# Designing a minibinder against a TlpA family protein disulfide reductase

The target was a TlpA family protein disulfide reductase from Myxococcia: MRALFPVGAVVWALAASCGAGQGAAASLGPASDFSLRTTDGETFRMGDHLGREVIVMSFWTSYCPSCRNELQALQGLYEELSGAGLLVLAVALDAPETVADVRTVSRRLGFTFPVLLDEESRVAALYNPRAATPFTVLIDGSGRRVWAHEGFVPGDFEELEAKVRALLAERAAGVVEGAGDR

The starting binder was: MSKEYYERKYKKTYKKYKKLKKKLKRYRRRGLRPNDDPEVRRDYQRLNKLRSKLQAYIYALEEFA

Folding the sequences together gives this model.
């Protein structure tokens, strides 16, 4: 599985994302496992969710206005679709100097999805090595990265939402077909 | 790339990281916050980039263990 995330794969992934929207053909490789603390002091373990939910990872900071706008839109989508197998993860890149603001902002904006603290950039180094914010990674129900996007401009959310719904439909079809085996 | 290459890159990047952390301390002492000041916000974003690089060098060095 080593070929899935080498530096050379970044070049491949960019080329694939330019030419495709197809799920498996456009795969960026398996998503990496990790553990992080939440703003509530709990431990989040990604390995409990890979291969189960469709996952949107949004990298943000408490002081990034466009990040807050994207996460507010994701909160609406999460409210609609979490029961259908959508998981949203807000991965905060705030340094220790501003990390206390992550909980404050999350409460003020009403986020109910897990808000994760990546104070040491351990998860950013795996998924978002440029530490861009906003930066969004989409992981399908089989635990594979299928899309990544830097920035948040008008139209970006509609594209993300369409991809999420398509992946949830694919997940639901697989769950129904495999229900006797599970 | 060699182990010594990544050790040298880490050391250089860590120096930049430490200098920037001191600058951020000065911002905090002056009450300057990244939410309110674009220059402060840009320096916090730079800090995140340096930290991500440091962690990536750590991962690369683990491959030589």
């Amino acid at each position: 599985m080593r070929a899935l995330f080498p530096v050379g794969a970044v070049v491949w992934a960019l080329a694939a994302s330019c030419g495709a929207g197809q799920g498996a053909a456009a795969s960026l490789g398996p998503a990496s496992d990790f553990s992080l603390r939440t703003t509530d002091g709990e431990t989040f373990r990604m390995g409990d969710h890979l291969g189960r939910e469709v996952i949107v990872m949004s990298f943000w900071t408490s002081y990034c206005p466009s990040c807050r706008n994207e996460l507010q839109a994701l909160q609406g989508l999460y409210e609609e679709l979490s029961g259908a197998g959508l998981l949203v993860l807000a991965v905060a890149l705030d340094a220790p100097e501003t990390v206390a603001d992550v909980r404050t902002v999350s409460r003020r904006l009403g986020f109910t999805f897990p808000v994760l603290l990546d104070e040491e950039s351990r998860v950013a180094a795996l998924y978002n090595p440029r530490a861009a914010t906003p930066f969004t990674v989409l992981i399908d129900g089989s635990g594979r990265r299928v899309w990544a996007h830097e920035g948040f401009v008008p139209g970006d959310f509609e594209e993300l939402e369409a991809k999420v719904r398509a992946l949830l439909a694919e997940r639901a079809a697989g769950v129904v077909e495999g229900a006797g085996d599970r | 790339m060699s182990k010594e290459y990544y050790e040298r890159k880490y050391k250089k990047t860590y120096k930049k990281y430490k200098k920037l952390k001191k600058k951020l301390k000065r911002y905090r002492r002056r009450g300057l916050r990244p939410n309110d000041d674009p220059e402060v916000r840009r320096d916090y974003q730079r800090l995140n980039k340096l930290r991500s690089k440091l962690q990536a060098y750590i991962y690369a060095l683990e491959e030589f263990a």

All structures and binding effects below were computed, and would need experimental confirmation.

## The binder's loop and second helix

Round 1 tested R33D in the binder's loop, where R33 formed a salt bridge with target D101. Predicted target engagement fell below that of the starting design, which remained the current lead. The variant could not be placed reliably on the target. Reversing the charge probably turned attraction to D101 into repulsion.

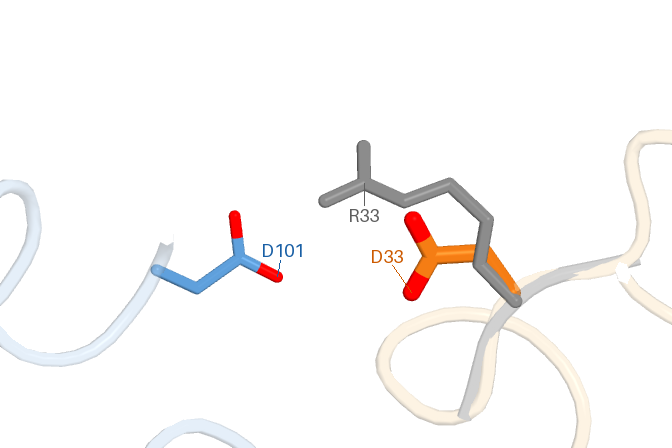
Binder mutation R33D beside target D101, with the old side chain gray, the new one orange and target residues blue. In every panel, a dashed line is a polar contact in that particular model; the description keeps to bonds found in a majority of the models.

Round 2 tested R41L in the second helix, where R41 rested against target Y63. The predicted binding outlook was negative, and arginine stayed. No dependable bound structure emerged, but leucine may have lacked the reach or the flat guanidinium group that suited this aromatic neighbour.

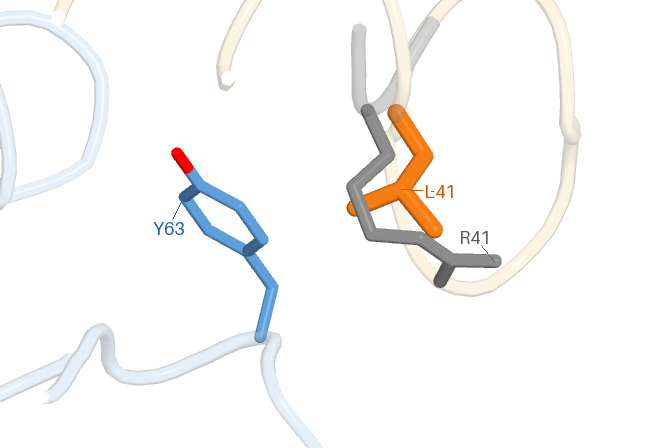
Binder mutation R41L beside target Y63.

Round 3 tested Q55E farther along that helix, where Q55 lay against target S121, R122 and A125. In the model, binding moved downward, and the mutation was dropped. The binding geometry became uncertain. Despite the nearby R122, this site may have had trouble accommodating a charged group of glutamine's size.

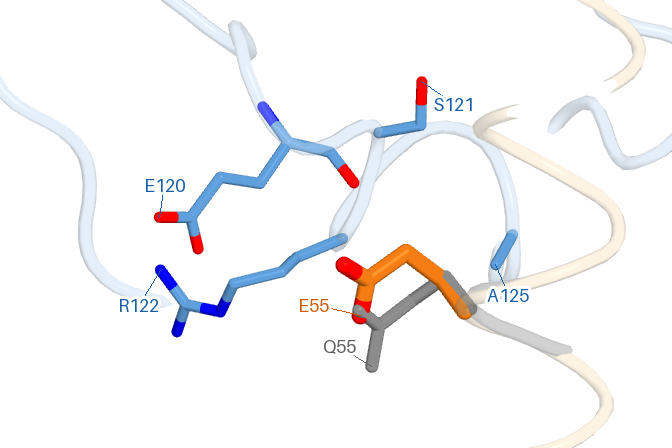
Binder mutation Q55E, overlaid on the earlier pose, with target E120, S121, R122 and A125.

Round 4 tested L47Y in the second helix, where L47 only grazed target A95. The prediction was a probable improvement, and this variant became the current lead. Y47 pressed against target A95 and E97 and hydrogen-bonded to E97. The binder also shifted, separating its P34 from target T98 and costing its R51 the packing against target E120 and S121. Tyrosine's longer reach and hydroxyl apparently outweighed those losses.

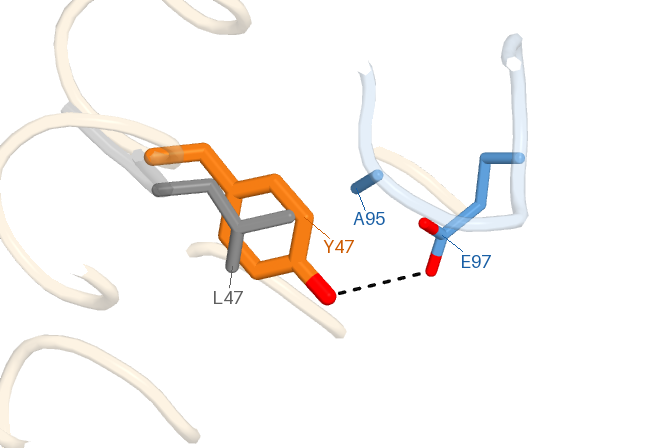
Binder mutation L47Y beside target A95 and E97.

## Opposite target R122 and A125

Round 5 tested Q55A, shortening the binder glutamine that met target S121, R122 and A125. The modelled complex appeared far more stable, so Q55A joined L47Y in the current lead. A55 touched only S121, and binder Y59 lost its hydrogen bond to the R122 backbone. These contacts did not explain the gain. One reading, consistent with Q55E, was that a longer polar side chain cost more to fit and strip of water than it repaid.

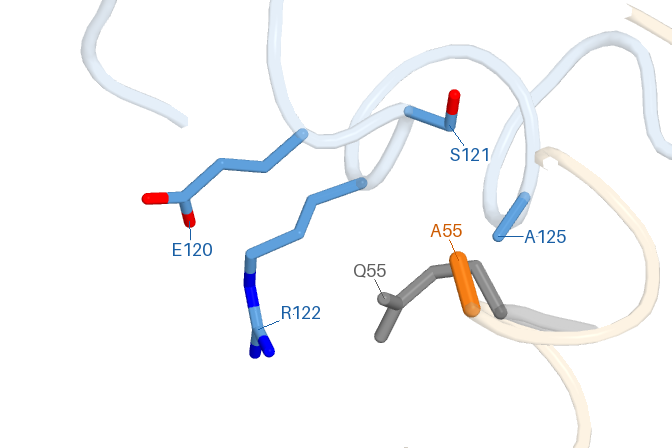
Binder mutation Q55A with target E120, S121, R122 and A125.

Round 6 tested Y59D late in the second helix, where Y59 hydrogen-bonded to target R122 and lay against R122 and A125. The computed binding call was a large loss, and tyrosine was retained. The variant had no trustworthy pose. Aspartate might have attracted R122, but probably could not replace the ring's broad contact with the target helix.

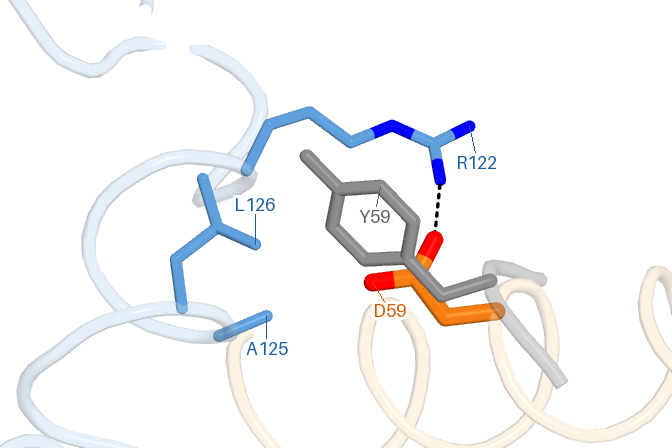
Binder mutation Y59D with target R122, A125 and L126.

## The binder's first helix and N-terminus

Round 7 tested R28V in the first helix, where R28 leaned on target E97. Predicted engagement was reduced, leaving the current lead unchanged. V28 made no lasting target contact. Elsewhere, binder Y44 gained contact with E97, while binder R41 lost target P65. Valine was probably too short to reach E97, and offered no complementary charge.

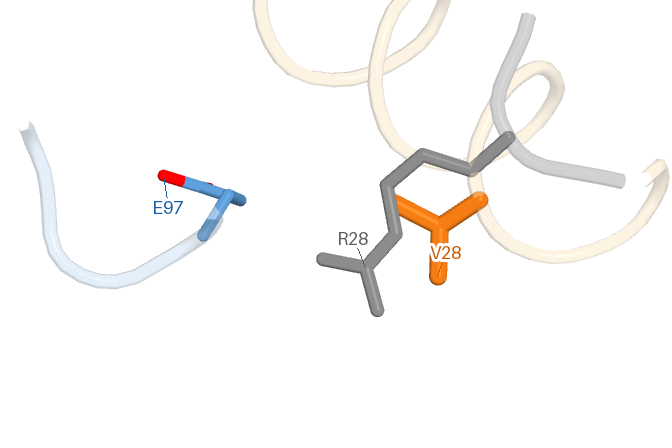
Binder mutation R28V beside target E97.

Round 8 tested M1Q at the binder's N-terminus, where methionine had no persistent target contact. The predicted outlook was neutral, and the mutation was not kept. Glutamine found no steady partner either, presumably because the position lay outside the interface.

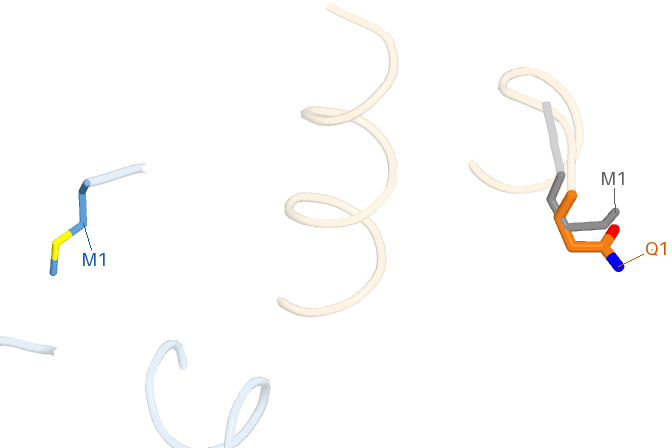
Binder mutation M1Q with the target's own M1.

Round 9 tested M1I, replacing the same unengaged methionine with a branched hydrophobic residue. Modelled binding moved neither up nor down appreciably, and the current lead stood. Isoleucine also formed no regular contact, suggesting that side-chain chemistry mattered little here.

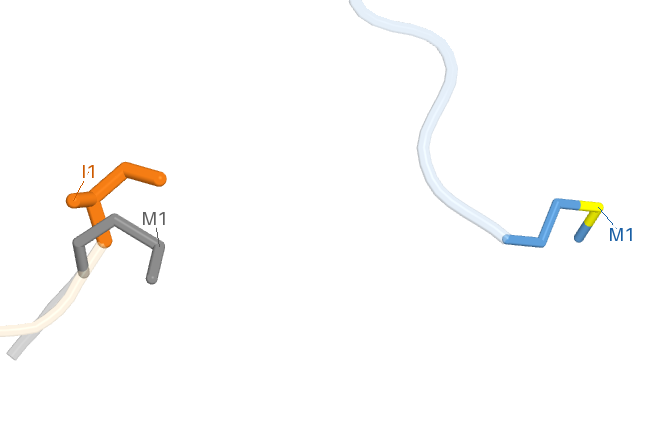
Binder mutation M1I with the target's own M1.

## Along the second helix

Round 10 tested R41K, at a binder arginine that now touched target Y63 and P65. The prediction was a large impairment, and the mutation was discarded. K41 kept Y63 but lost P65, and binder N35 lost its hydrogen bond to target R68. Gains elsewhere did not compensate: binder P34 met target T98, while binder R51 and Y59 hydrogen-bonded to target S121 and the R122 backbone, respectively. Together with R41L, this suggested a need for arginine's shape and hydrogen-bonding ability, beyond charge or hydrophobicity alone.

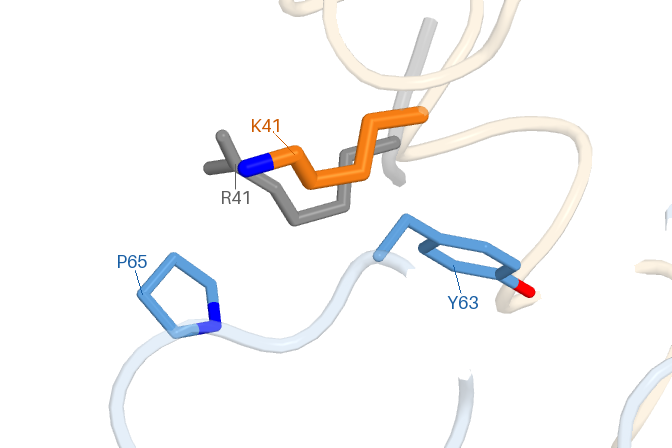
Binder mutation R41K beside target Y63 and P65.

Round 11 tested E62W near the end of the second helix, where E62 had no stable target contact. Carrying it, the modelled complex appeared less stable, so glutamate stayed. W62 merely brushed target M1, R2 and L4. The contacts offered no clear explanation, although removing a negative charge near target R122 may have contributed.

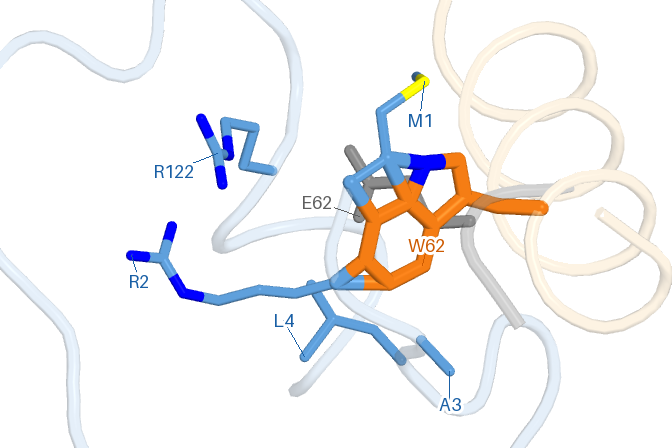
Binder mutation E62W with target M1, R2, A3, L4 and R122.

Round 12 tested S52V midway along the second helix, where S52 hydrogen-bonded to the backbone of target P129. The computed binding call was a gain, and S52V joined L47Y/Q55A in the current lead. V52 nestled against target A124, A125, P129 and A131. Binder R51 gained a hydrogen bond to target S121, and binder Y59 regained its bond to the target R122 backbone. Filling this small nonpolar patch was probably worth more than serine's hydrogen bond.

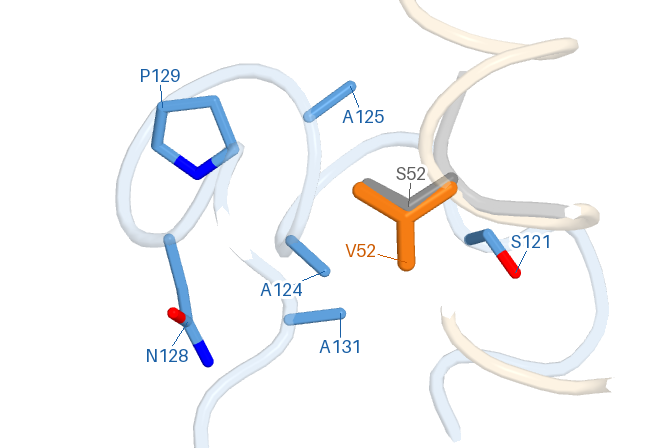
Binder mutation S52V with target S121, A124, A125, N128, P129 and A131.

## Around target Y63 and P129

Round 13 tested P34W in the binder's loop, where P34 sat against target Y63. Predicted engagement dropped sharply, and proline was retained. W34 reached both Y63 and target P65, but binder R41 lost its packing against both, and binder N35 lost its hydrogen bond to target R68. The bulky ring seemed to displace R41, and removing proline may also have loosened the loop.

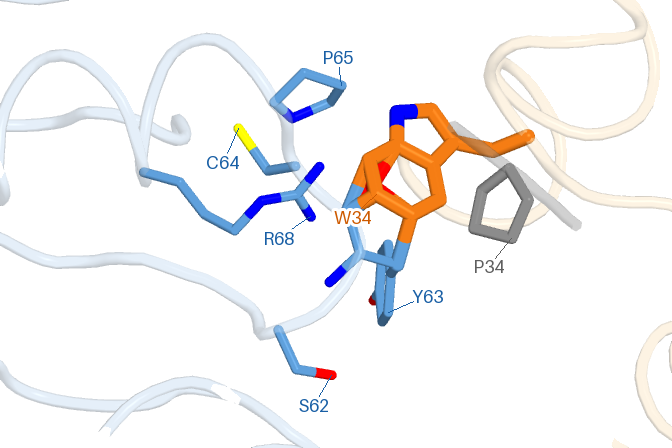
Binder mutation P34W, with the old binder overlaid on the new pose, near target S62, Y63, C64, P65 and R68.

Round 14 tested V52F, enlarging the binder valine that contacted target A124, A125, P129 and A131. The predicted outlook was strongly negative, and valine stayed. F52 touched the same residues, and the backbone of binder Y44 gained a hydrogen bond to target Y63. However, binder N48, R51 and Y59 lost their hydrogen bonds to target Y63, S121 and the R122 backbone, respectively. The patch that suited valine was probably too tight for phenylalanine, which may have levered the helix out of position.

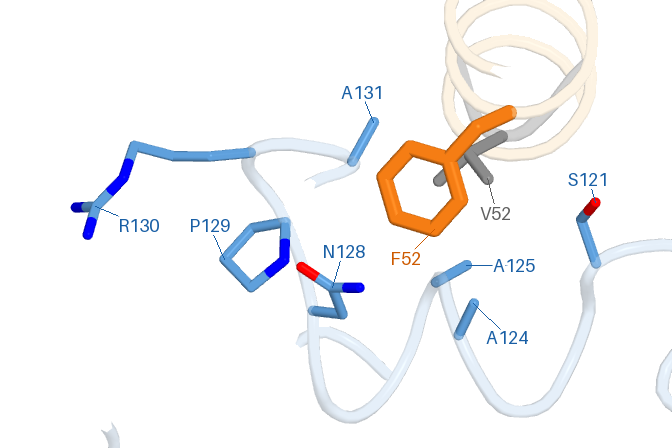
Binder mutation V52F with target S121, A124, A125, N128, P129, R130 and A131.

Round 15 tested N35Q in the binder's loop, where N35 touched target Y63 and hydrogen-bonded to target R68. In the model, binding stayed about level, and the mutation was not adopted. Q35 kept the Y63 contact but bonded to target D101 instead of R68, apparently an even trade.

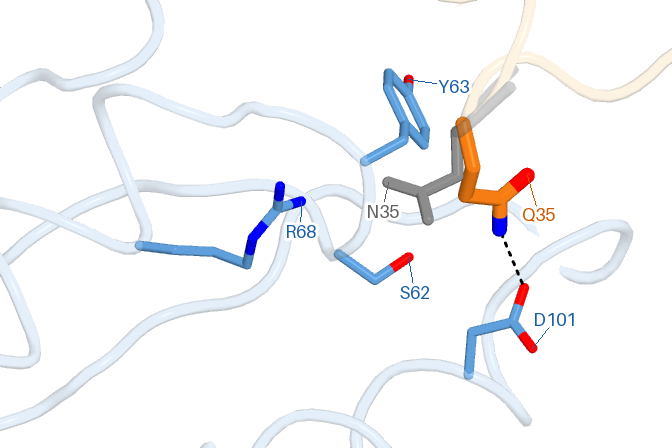
Binder mutation N35Q with target S62, Y63, R68 and D101.

## The interface as a whole

The best design carried L47Y/S52V/Q55A: MSKEYYERKYKKTYKKYKKLKKKLKRYRRRGLRPNDDPEVRRDYQRYNKLRVKLAAYIYALEEFA

It was predicted to bind far better than the starting design, and its interface was modelled with confidence.

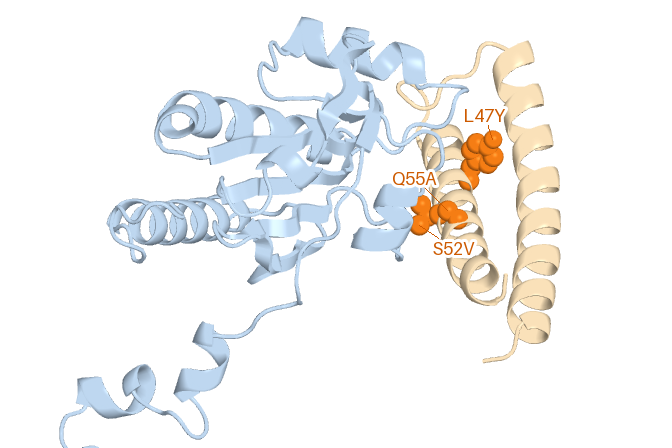
The final complex, with the target pale blue, the binder pale orange and the side chains changed by L47Y/S52V/Q55A shown as orange spheres.

The predictions favored a second helix whose side chains matched the space available. Binder position 47 suited a tyrosine reaching target A95 and E97. Position 52 suited a compact hydrophobic valine against target A124, A125, P129 and A131, and position 55 suited a small alanine facing target S121. Position 59 favored tyrosine over aspartate, with the ring covering target R122, A125 and L126.

Around target Y63, the predictions favored arginine at binder position 41, which also hydrogen-bonded to the Y63 backbone in the final model, along with proline at 34 and either amide at 35. Binder Y44, N48 and R51 supplied further packing or hydrogen bonds, but were never varied. Charge complementarity also seemed useful. Binder R28 met target E97, and binder E62 formed a salt bridge with target R122 in the final model. Binder R33 was preferred to aspartate, although its starting salt bridge did not persist.

The changes to avoid, according to the predictions, were acidic residues at binder positions 33, 55 and 59, bulky aromatics at 34, 52 and 62, and shorter replacements for R28 or R41, including the seemingly conservative R41K.